# Designing a nanobody against a C_GCAxxG_C_C family redox protein

The target was a C_GCAxxG_C_C family redox protein from Bacillota.

Target sequence: MDDMALEARSRAGNKFKDGLNCSESILHAFNEMMNNPLNPESLKMATGFGGGLGHAGCMCGALTGSVMILGLLKGRLDPTQSREPGYDAAHDFHDRFSNENGGTCCRVLNPHEFDSPEHLRRCLKLTGGTAKLLMEFIQEKDLVDSEFAWTV

Starting nanobody, numbered sequentially along the chain: QVQLQESGGGLVQAGGSLRLSCAASGRTSRLYGMGWFRQAPGKEREFVAAVNLVFDTTYYADSVKGRFTISRDNAKNTVFLQMNSLKPEDTAVYYCAGLSRFGNRRTASLYSYWGKGTQVTVSS

Predicted complex (target, then binder):
């Protein structure tokens, strides 16, 4: 069912409306849905990815925030472990994101002036849509029941 | 660059109602939020209510939920605070505030523009 995907869209969208950037919104929304596995201080890591690295215009923070979540699911802590599961997840999701949206850079996806009302409206749709896409991806890859106690 | 003017304060008996208005003028095109804060004598200024001018979402302090309603006109340059079921504890100077950047709407230090305030006094 798509109930989790719609929940992810709703949570990320609400966090964006409340003032978080696209990367923060994705990370915070999924952290909550995964039953808060991250220390609150670690959530700060997403801030710089907003606006395509602080308004540099690439790479889209919705994409980079998603890859951070995939890192919790497929990443490694030790160089003796294979990096390929994390790489494969990130690459596959990158391609899915790009095919769905027509690119990966804020300059392409949202050509309005940063933080203008129009830019914010488009970024809301992109952020929510990406959260939905990420949750669908996680479900399709059978990652929901791993080491995290997912909540609705 | 933005001027905020409150009106509608006054004296009212407990259980009564008042409607505050805040008109914004000047460079309002980058006004992302408007809100109300209040300060009672000897207390810190506290958040009351706010509206997001981009997404039209509203926010309320727990102490006023269900009693107060924030709204705005179609031009998005005036906000209203309808205050119902007023209590003596609501007595304060009410300040209108304008948020000039996208962000948290509950934190006073993030608001760039402030009105002079209007007194609301609720008698028992």
């Amino acid at each position: 069912m798509d109930d989790m995907a719609l929940e992810a869209r709703s949570r990320a969208g609400n966090k964006f409306k409340d003032g978080l950037n696209c990367s923060e919104s994705i990370l915070h929304a999924f952290n909550e849905m995964m039953n808060n596995p991250l220390n609150p201080e670690s959530l700060k890591m997403a801030t710089g990815f907003g606006g395509g690295l602080g308004h540099a215009g690439c790479m889209c923070g919705a994409l980079t925030g998603s890859v951070m979540i995939l890192g919790l699911l497929k990443g490694r802590l030790d160089p003796t472990q294979s990096r390929e599961p994390g790489y494969d997840a990130a690459h596959d999701f990158h391609d899915r994101f790009s095919n769905e949206n027509g690119g990966t850079c804020c300059r392409v996806l949202n050509p309005h002036e940063f933080d203008s009302p129009e830019h914010l409206r488009r970024c809301l749709k992109l952020t929510g849509g990406t959260a939905k896409l990420l949750m669908e991806f996680i479900q399709e890859k059978d990652l929901v029941d791993s080491e995290f106690a997912w909540t609705v | 660059q933005v001027q905020l003017q409150e009106s509608g304060g006054g004296l009212v008996q407990a259980g009564g109602s008042l409607r505050l208005s805040c008109a914004a003028s000047g460079r309002t095109s980058r006004l992302y939020g408007m809100g109300w804060f209040r300060q009672a004598p000897g207390k810190e200024r506290e958040f009351v209510a706010a509206v997001n001018l981009v997404f039209d979402t509203t926010y309320y302090a727990d102490s006023v939920k269900g009693r107060f309603t924030i709204s705005r006109d179609n031009a998005k340059n005036t906000v209203f605070l309808q205050m119902n079921s007023l209590k003596p504890e609501d007595t304060a100077v009410y300040y209108c505030a304008g948020l000039s950047r996208f962000g948290n709407r509950r934190t006073a230090s993030l608001y760039s523009y402030w009105g002079k305030g209007t007194q609301v006094t609720v008698s028992s």

All structures and binding effects described here were computed rather than measured.

## CDR2 and the neighboring loops

Variant 1, Val54Ile + Thr57Lys, was expected to enhance affinity over the starting design. In the binder's CDR2, Val54 had rested against target Leu120, and the larger isoleucine also reached Pro117. Thr57 had only grazed target Lys17, whereas the long, positive Lys57 formed a salt bridge with target Asp18. Binder Arg105 lost its own salt bridge to Asp18 and its hydrogen bond to the Lys17 backbone. Either substitution could explain the net gain, and both entered the running best.

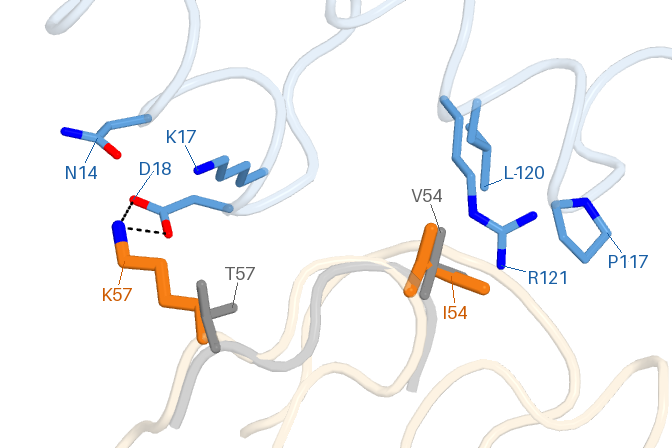
Val54Ile + Thr57Lys near target Lys17, Asp18, Pro117 and Leu120, with old side chains gray, new ones orange and target residues blue. Each close-up shows one of several predicted models, with close polar atoms joined by dashes; the discussion ignores those that don't recur across predictions.

With variant 2, Ser29Pro + Lys57Thr + Gly103Glu + Ala108Glu, predicted affinity fell. Restoring threonine removed the salt bridge from position 57, while Glu103 placed a negative charge near the already negative target Asp18. Both were plausible costs. Pro29 and Glu108 made no lasting contact, and the variant was discarded despite a few contacts gained elsewhere.

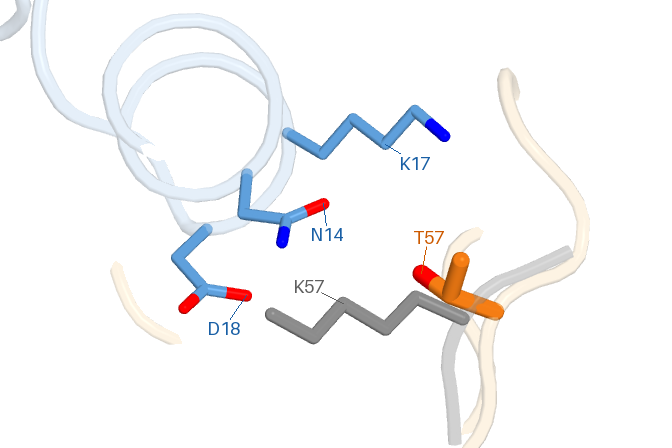
Lys57Thr beside target Asn14, Lys17 and Asp18.

## The surface around target Leu120

Variant 3, Arg30Asn + Tyr32Val + Ile54Gly + Phe55Leu, came out far behind in the prediction. In the running best, CDR1 residue Arg30 paired with target Glu113, and Tyr32 hydrogen-bonded to the Asp115 backbone while touching Pro117 and Leu120. Phe55 lay against target Phe16, Lys17, Leu120, Arg121 and Leu124. Shrinking these side chains along with Ile54 probably removed too much buried surface, but the variant could not be placed reliably on the target.

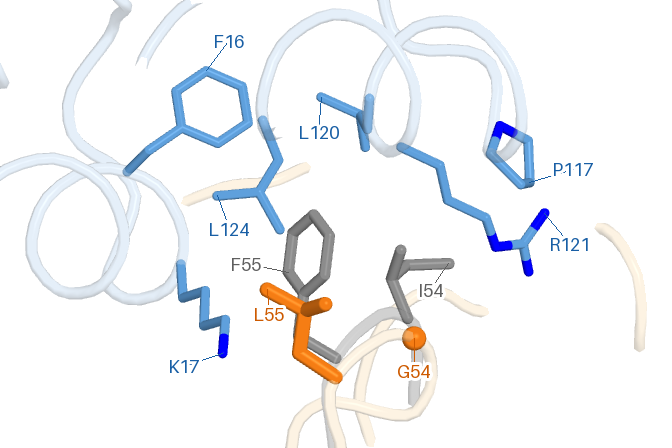
Phe55Leu + Ile54Gly laid onto the earlier design's pose, near target Phe16, Pro117, Leu120 and Leu124.

Variant 4, Tyr32Leu + Phe102Leu, was predicted to be strongly deleterious and also lacked a dependable binding geometry. Both original rings had touched target Leu120, with Phe102 of CDR3 also covering Lys17 and Gly19. Leucine is hydrophobic, but it has neither a flat aromatic face nor a hydroxyl, so greasiness alone seemed insufficient at one or both positions.

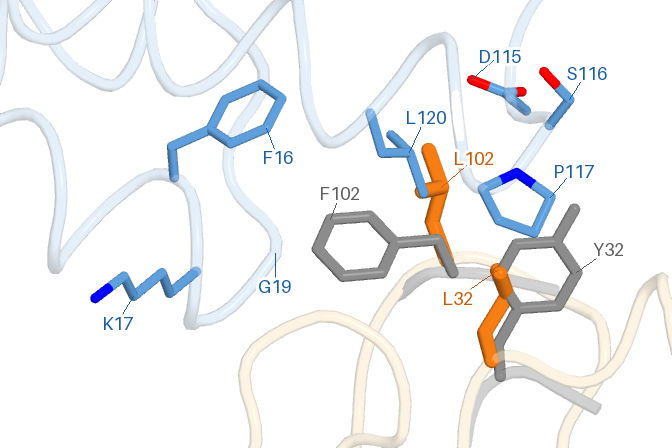
Tyr32Leu + Phe102Leu among target Lys17, Gly19, Asp115 and Leu120.

## Around target Phe16 to Gly19

Predicted affinity rose with variant 5, Arg101Ser + Phe102Tyr + Arg105Gln. Tyr102 kept the ring contacts with target Gly19 and Leu120 and added hydrogen bonds to the backbone of Phe16 and Lys17. A hydroxyl suits a site where exposed backbone borders nonpolar surface. Position 101 stayed clear of the target, and Gln105 lost the arginine's bond to the Asp18 backbone, although binder Asn104 gained one. Binder Tyr59 also gained a bond to the Lys17 backbone. Tyr102 was the likeliest contributor, though it was not tested alone, and all three substitutions were carried forward.

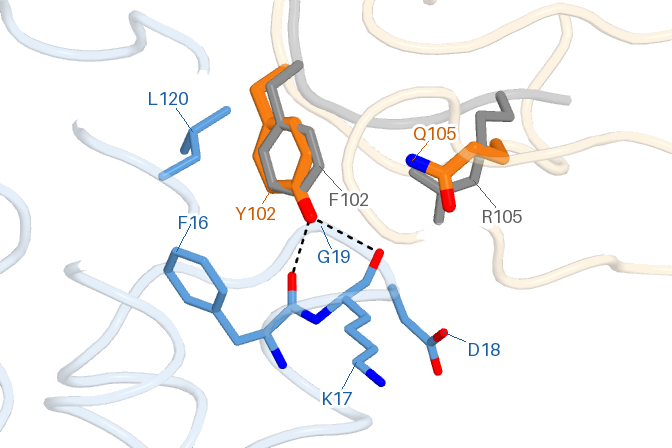
Phe102Tyr + Arg105Gln beside target Phe16, Lys17, Asp18, Gly19 and Leu120.

Variant 6, Arg30Gly + Phe55Leu + Tyr102Trp + Gly103Ala, was expected to reduce affinity sharply. Gly30 could not pair with target Glu113, and Leu55 no longer reached Phe16 or Leu120. Trp102 kept the bond to the Phe16 backbone but not the one to Lys17, while Ala103 remained peripheral. Binder Asn52 also lost its bond to the Lys17 backbone, and Lys57 and Tyr59 lost their polar links to Asp18. The damage was too widespread to assign to one substitution.

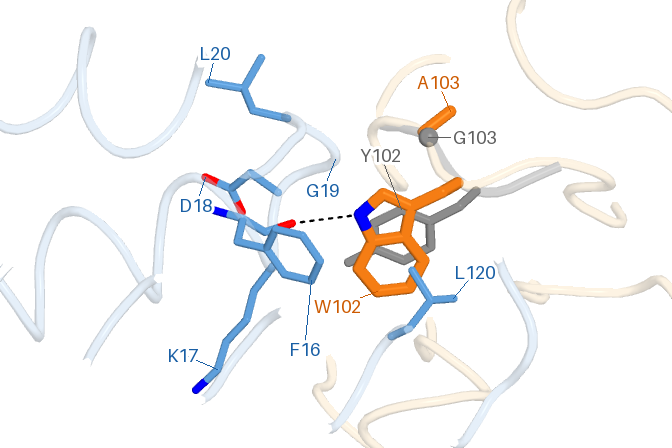
Tyr102Trp + Gly103Ala near target Phe16, Lys17, Asp18, Gly19 and Leu120.

Variant 7, Tyr59His + Asn104Gly, came out ahead in the prediction and became the running best. Tyr59 had hydrogen-bonded to target Asp18 and the Lys17 backbone, whereas His59 simply leaned against Asp18. Gly104 gave up the asparagine's bond to the Asp18 backbone, and binder Gln105 formed one instead. The contacts did not explain the improvement, a reminder that more hydrogen bonds need not mean a better design.

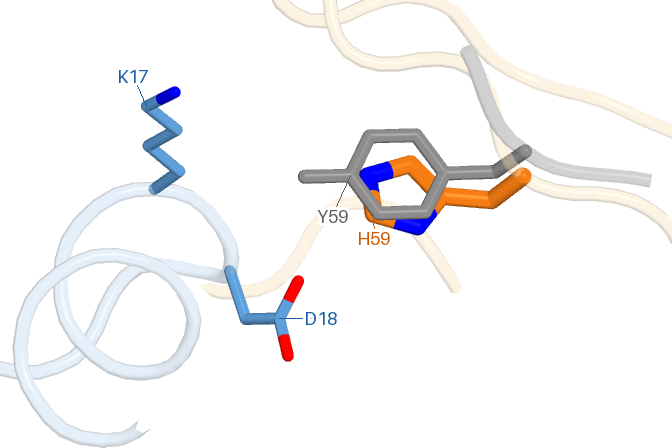
Tyr59His beside target Lys17 and Asp18.

Variant 8, Gly104Ser + Ser112Ala, was predicted to be neutral. Like the glycine before it, Ser104 only skimmed target Asp18 and Gly19, and position 112 had no persistent contact with either side chain. The running best was unchanged.

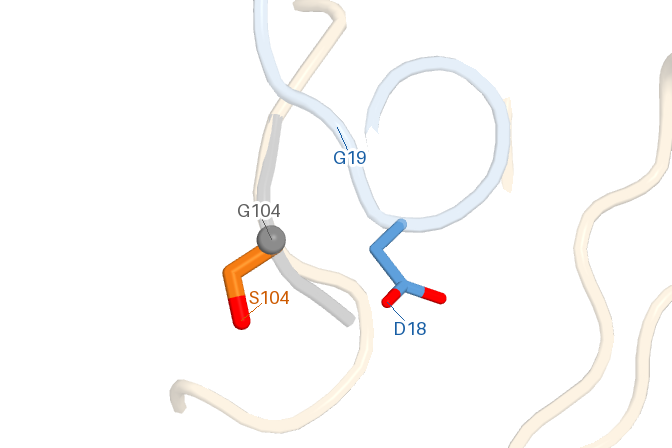
Gly104Ser near target Asp18 and Gly19.

For variant 9, Phe55Tyr + Gly104Asn, predicted affinity fell steeply. Tyr55 kept the phenylalanine's contacts and added a hydrogen bond to the backbone of target Leu120. Asn104 recovered its bond to the Asp18 backbone as Gln105 lost its own. These contacts offered no clear explanation. One possibility was that the new bond did not repay the cost of stripping water from a hydroxyl in a largely nonpolar site, although the return of Asn104 may also have contributed.

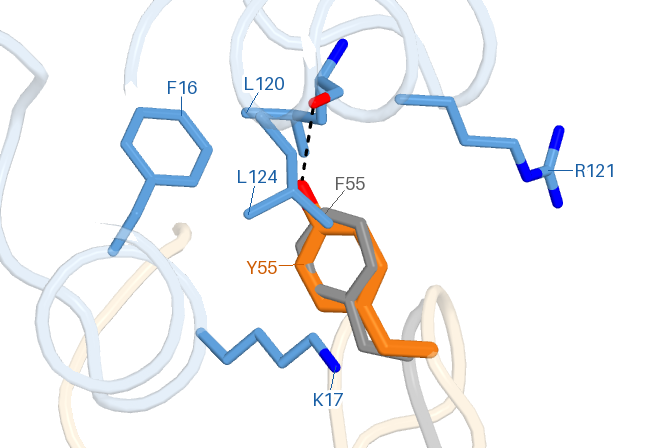
Phe55Tyr among target Phe16, Lys17, Leu120, Arg121 and Leu124.

Variant 10, Gly33Ala + Gly103Ser + Gly104Ser + Ser112Ala, was expected to help, and all four substitutions joined the running best. Ala33 and Ala112 made no sustained target contact, and both serines merely brushed Asp18 and Gly19, but binder Gln105 gained a hydrogen bond to the Lys17 backbone. Because the changes at 104 and 112 had been neutral together in variant 8, the gain pointed to Gly33Ala, Gly103Ser or both, at least in this combination. Replacing flexible glycines may have steadied the loops in their bound shape.

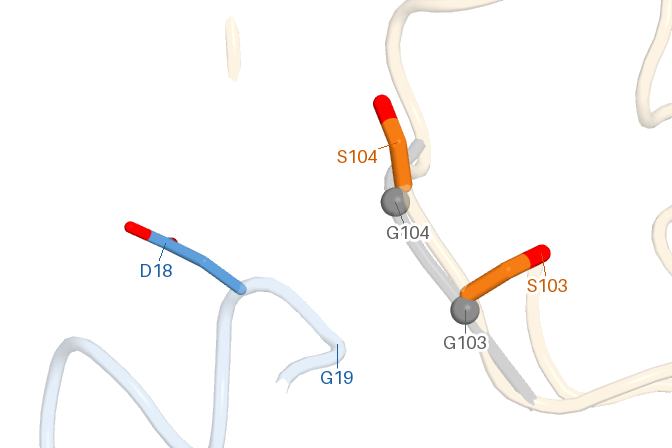
Gly103Ser + Gly104Ser beside target Asp18 and Gly19.

## The aromatic contacts and their surroundings

Variant 11, Tyr32Arg + Ile54Trp + Gln105His, was expected to hurt considerably, and no credible bound arrangement emerged. Arginine put a charge where the tyrosine ring had lain against target Asp115 and Leu120. Tryptophan may have been too bulky for the isoleucine's place beside Pro117 and Leu120, and histidine may have been unable to reproduce the glutamine's bonds to the Lys17 and Asp18 backbone.

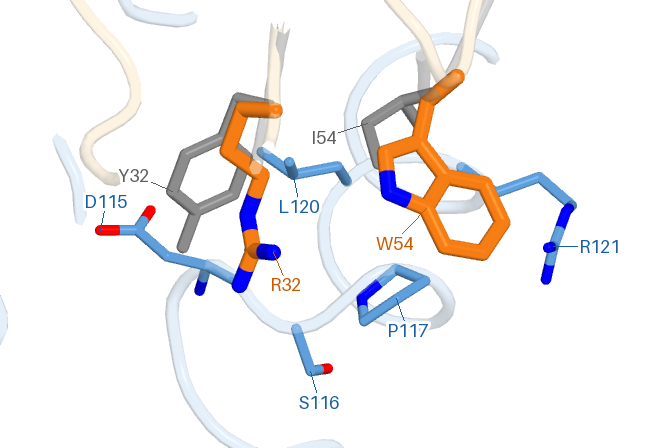
Tyr32Arg + Ile54Trp near target Asp115, Pro117, Leu120 and Arg121.

Variant 12, Phe55Leu + Ser103Tyr + Ser104Ala, fell far behind the running best in the prediction. As in variant 6, Leu55 failed to reach target Leu120, suggesting that it filled the site less completely than phenylalanine. Tyr103 and Ala104 gained no substantial contact, and the salt bridge between binder Arg30 and target Glu113 disappeared.

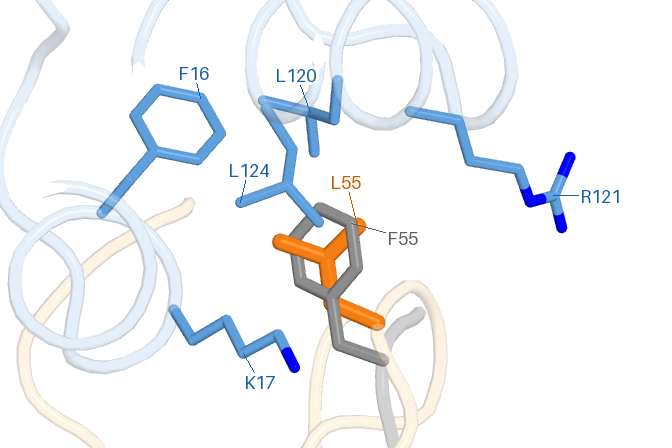
Phe55Leu among target Phe16, Lys17, Leu120, Arg121 and Leu124.

A large drop in affinity was predicted for variant 13, Tyr32Arg + Phe55Val. It removed two rings that had touched target Leu120, and valine was probably too short to span the surface from Phe16 to Leu124. As with every variant that replaced Tyr32, the position of the binder on the target was left uncertain.

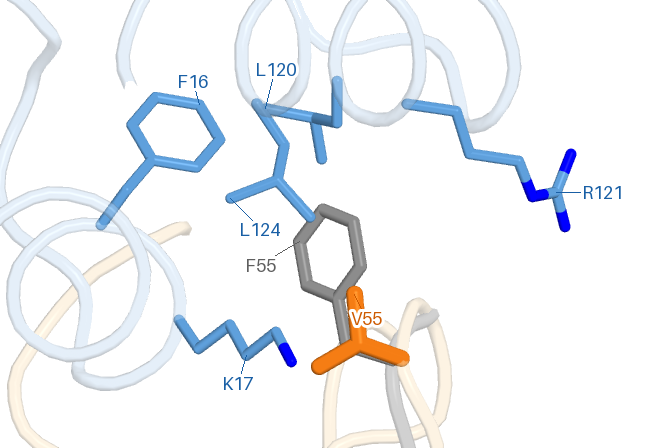
Phe55Val laid onto the earlier design's pose, near target Phe16, Lys17, Leu120, Arg121 and Leu124.

Variant 14, Phe55Trp + His59Pro + Tyr102Asn, was predicted to be highly deleterious. Trp55 touched the same target residues as phenylalanine, and Pro59 lost only a glancing contact with Asp18. Asn102 still touched Leu120 but lost the Gly19 contact and the bonds to the Phe16 and Lys17 backbone, so a short polar side chain appeared to be a poor stand-in for tyrosine. Binder Arg30, Asn52 and Gln105 also lost polar interactions.

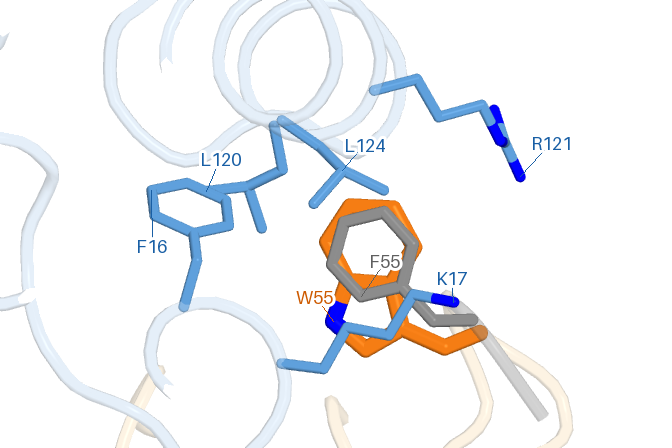
Phe55Trp among target Phe16, Lys17, Leu120, Arg121 and Leu124.

Variant 15, Arg30His + Phe55Tyr + Lys57His, was expected to reduce affinity greatly. His30 no longer engaged target Glu113, and His57 made a hydrogen bond to Asp18 in place of a salt bridge. Histidine is shorter than arginine or lysine and mostly uncharged at neutral pH, which may explain both changes. Tyr55 again bonded to the Leu120 backbone, and again belonged to a variant that was discarded.

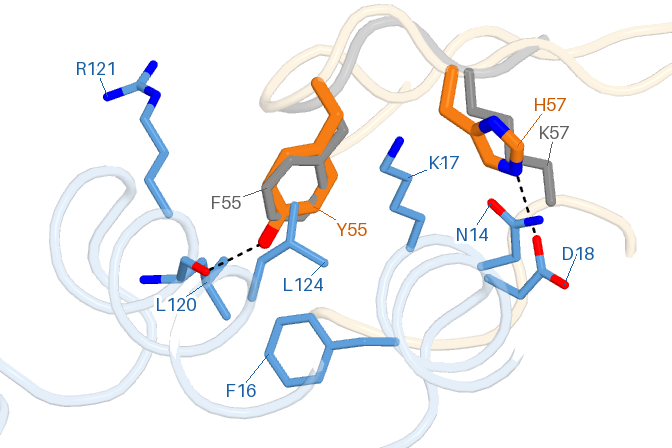
Phe55Tyr + Lys57His near target Phe16, Lys17, Asp18, Leu120 and Leu124.

## The complete interface

Variant 10 was the best design overall, with a confidently modelled interface and a predicted affinity far above that of the start. It carried Gly33Ala + Val54Ile + Thr57Lys + Tyr59His + Arg101Ser + Phe102Tyr + Gly103Ser + Asn104Ser + Arg105Gln + Ser112Ala.

Final nanobody: QVQLQESGGGLVQAGGSLRLSCAASGRTSRLYAMGWFRQAPGKEREFVAAVNLIFDKTHYADSVKGRFTISRDNAKNTVFLQMNSLKPEDTAVYYCAGLSSYSSQRTASLYAYWGKGTQVTVSS

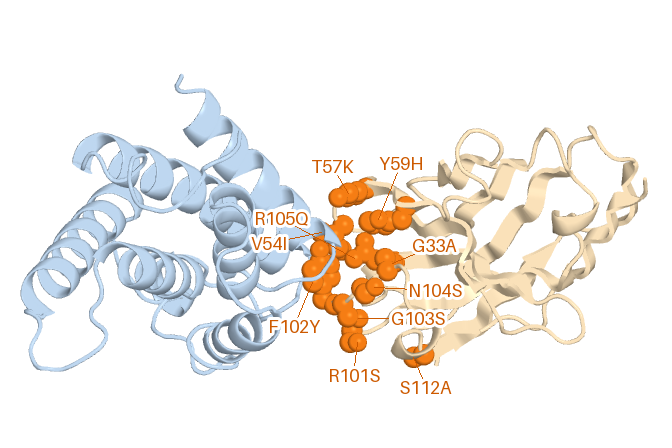
The whole final complex, with the target pale blue, the binder pale orange and side chains that differ from the start shown as orange spheres.

The predictions favored a binder that surrounded target Leu120 with aromatic and hydrophobic side chains: tyrosine at 32, isoleucine at 54, phenylalanine at 55 and tyrosine at 102. The two tyrosines also bonded to the target backbone, at Asp115 and at Phe16 and Lys17 respectively. Around this core, the favored design paired Arg30 with target Glu113 and Lys57 with Asp18, while the amides of Asn52 and Gln105 accompanied further bonds to the backbone around Lys17. Small residues were sufficient at binder positions 33, 103 and 104.

The predictions argued against replacing Tyr32 or Phe55, even with another aromatic at 55, against leucine, asparagine or tryptophan at 102, and against losing the positive charges at 30 and 57. Each of these changes came with others, so the case was strongest where the pattern recurred, at Tyr32 and Phe55.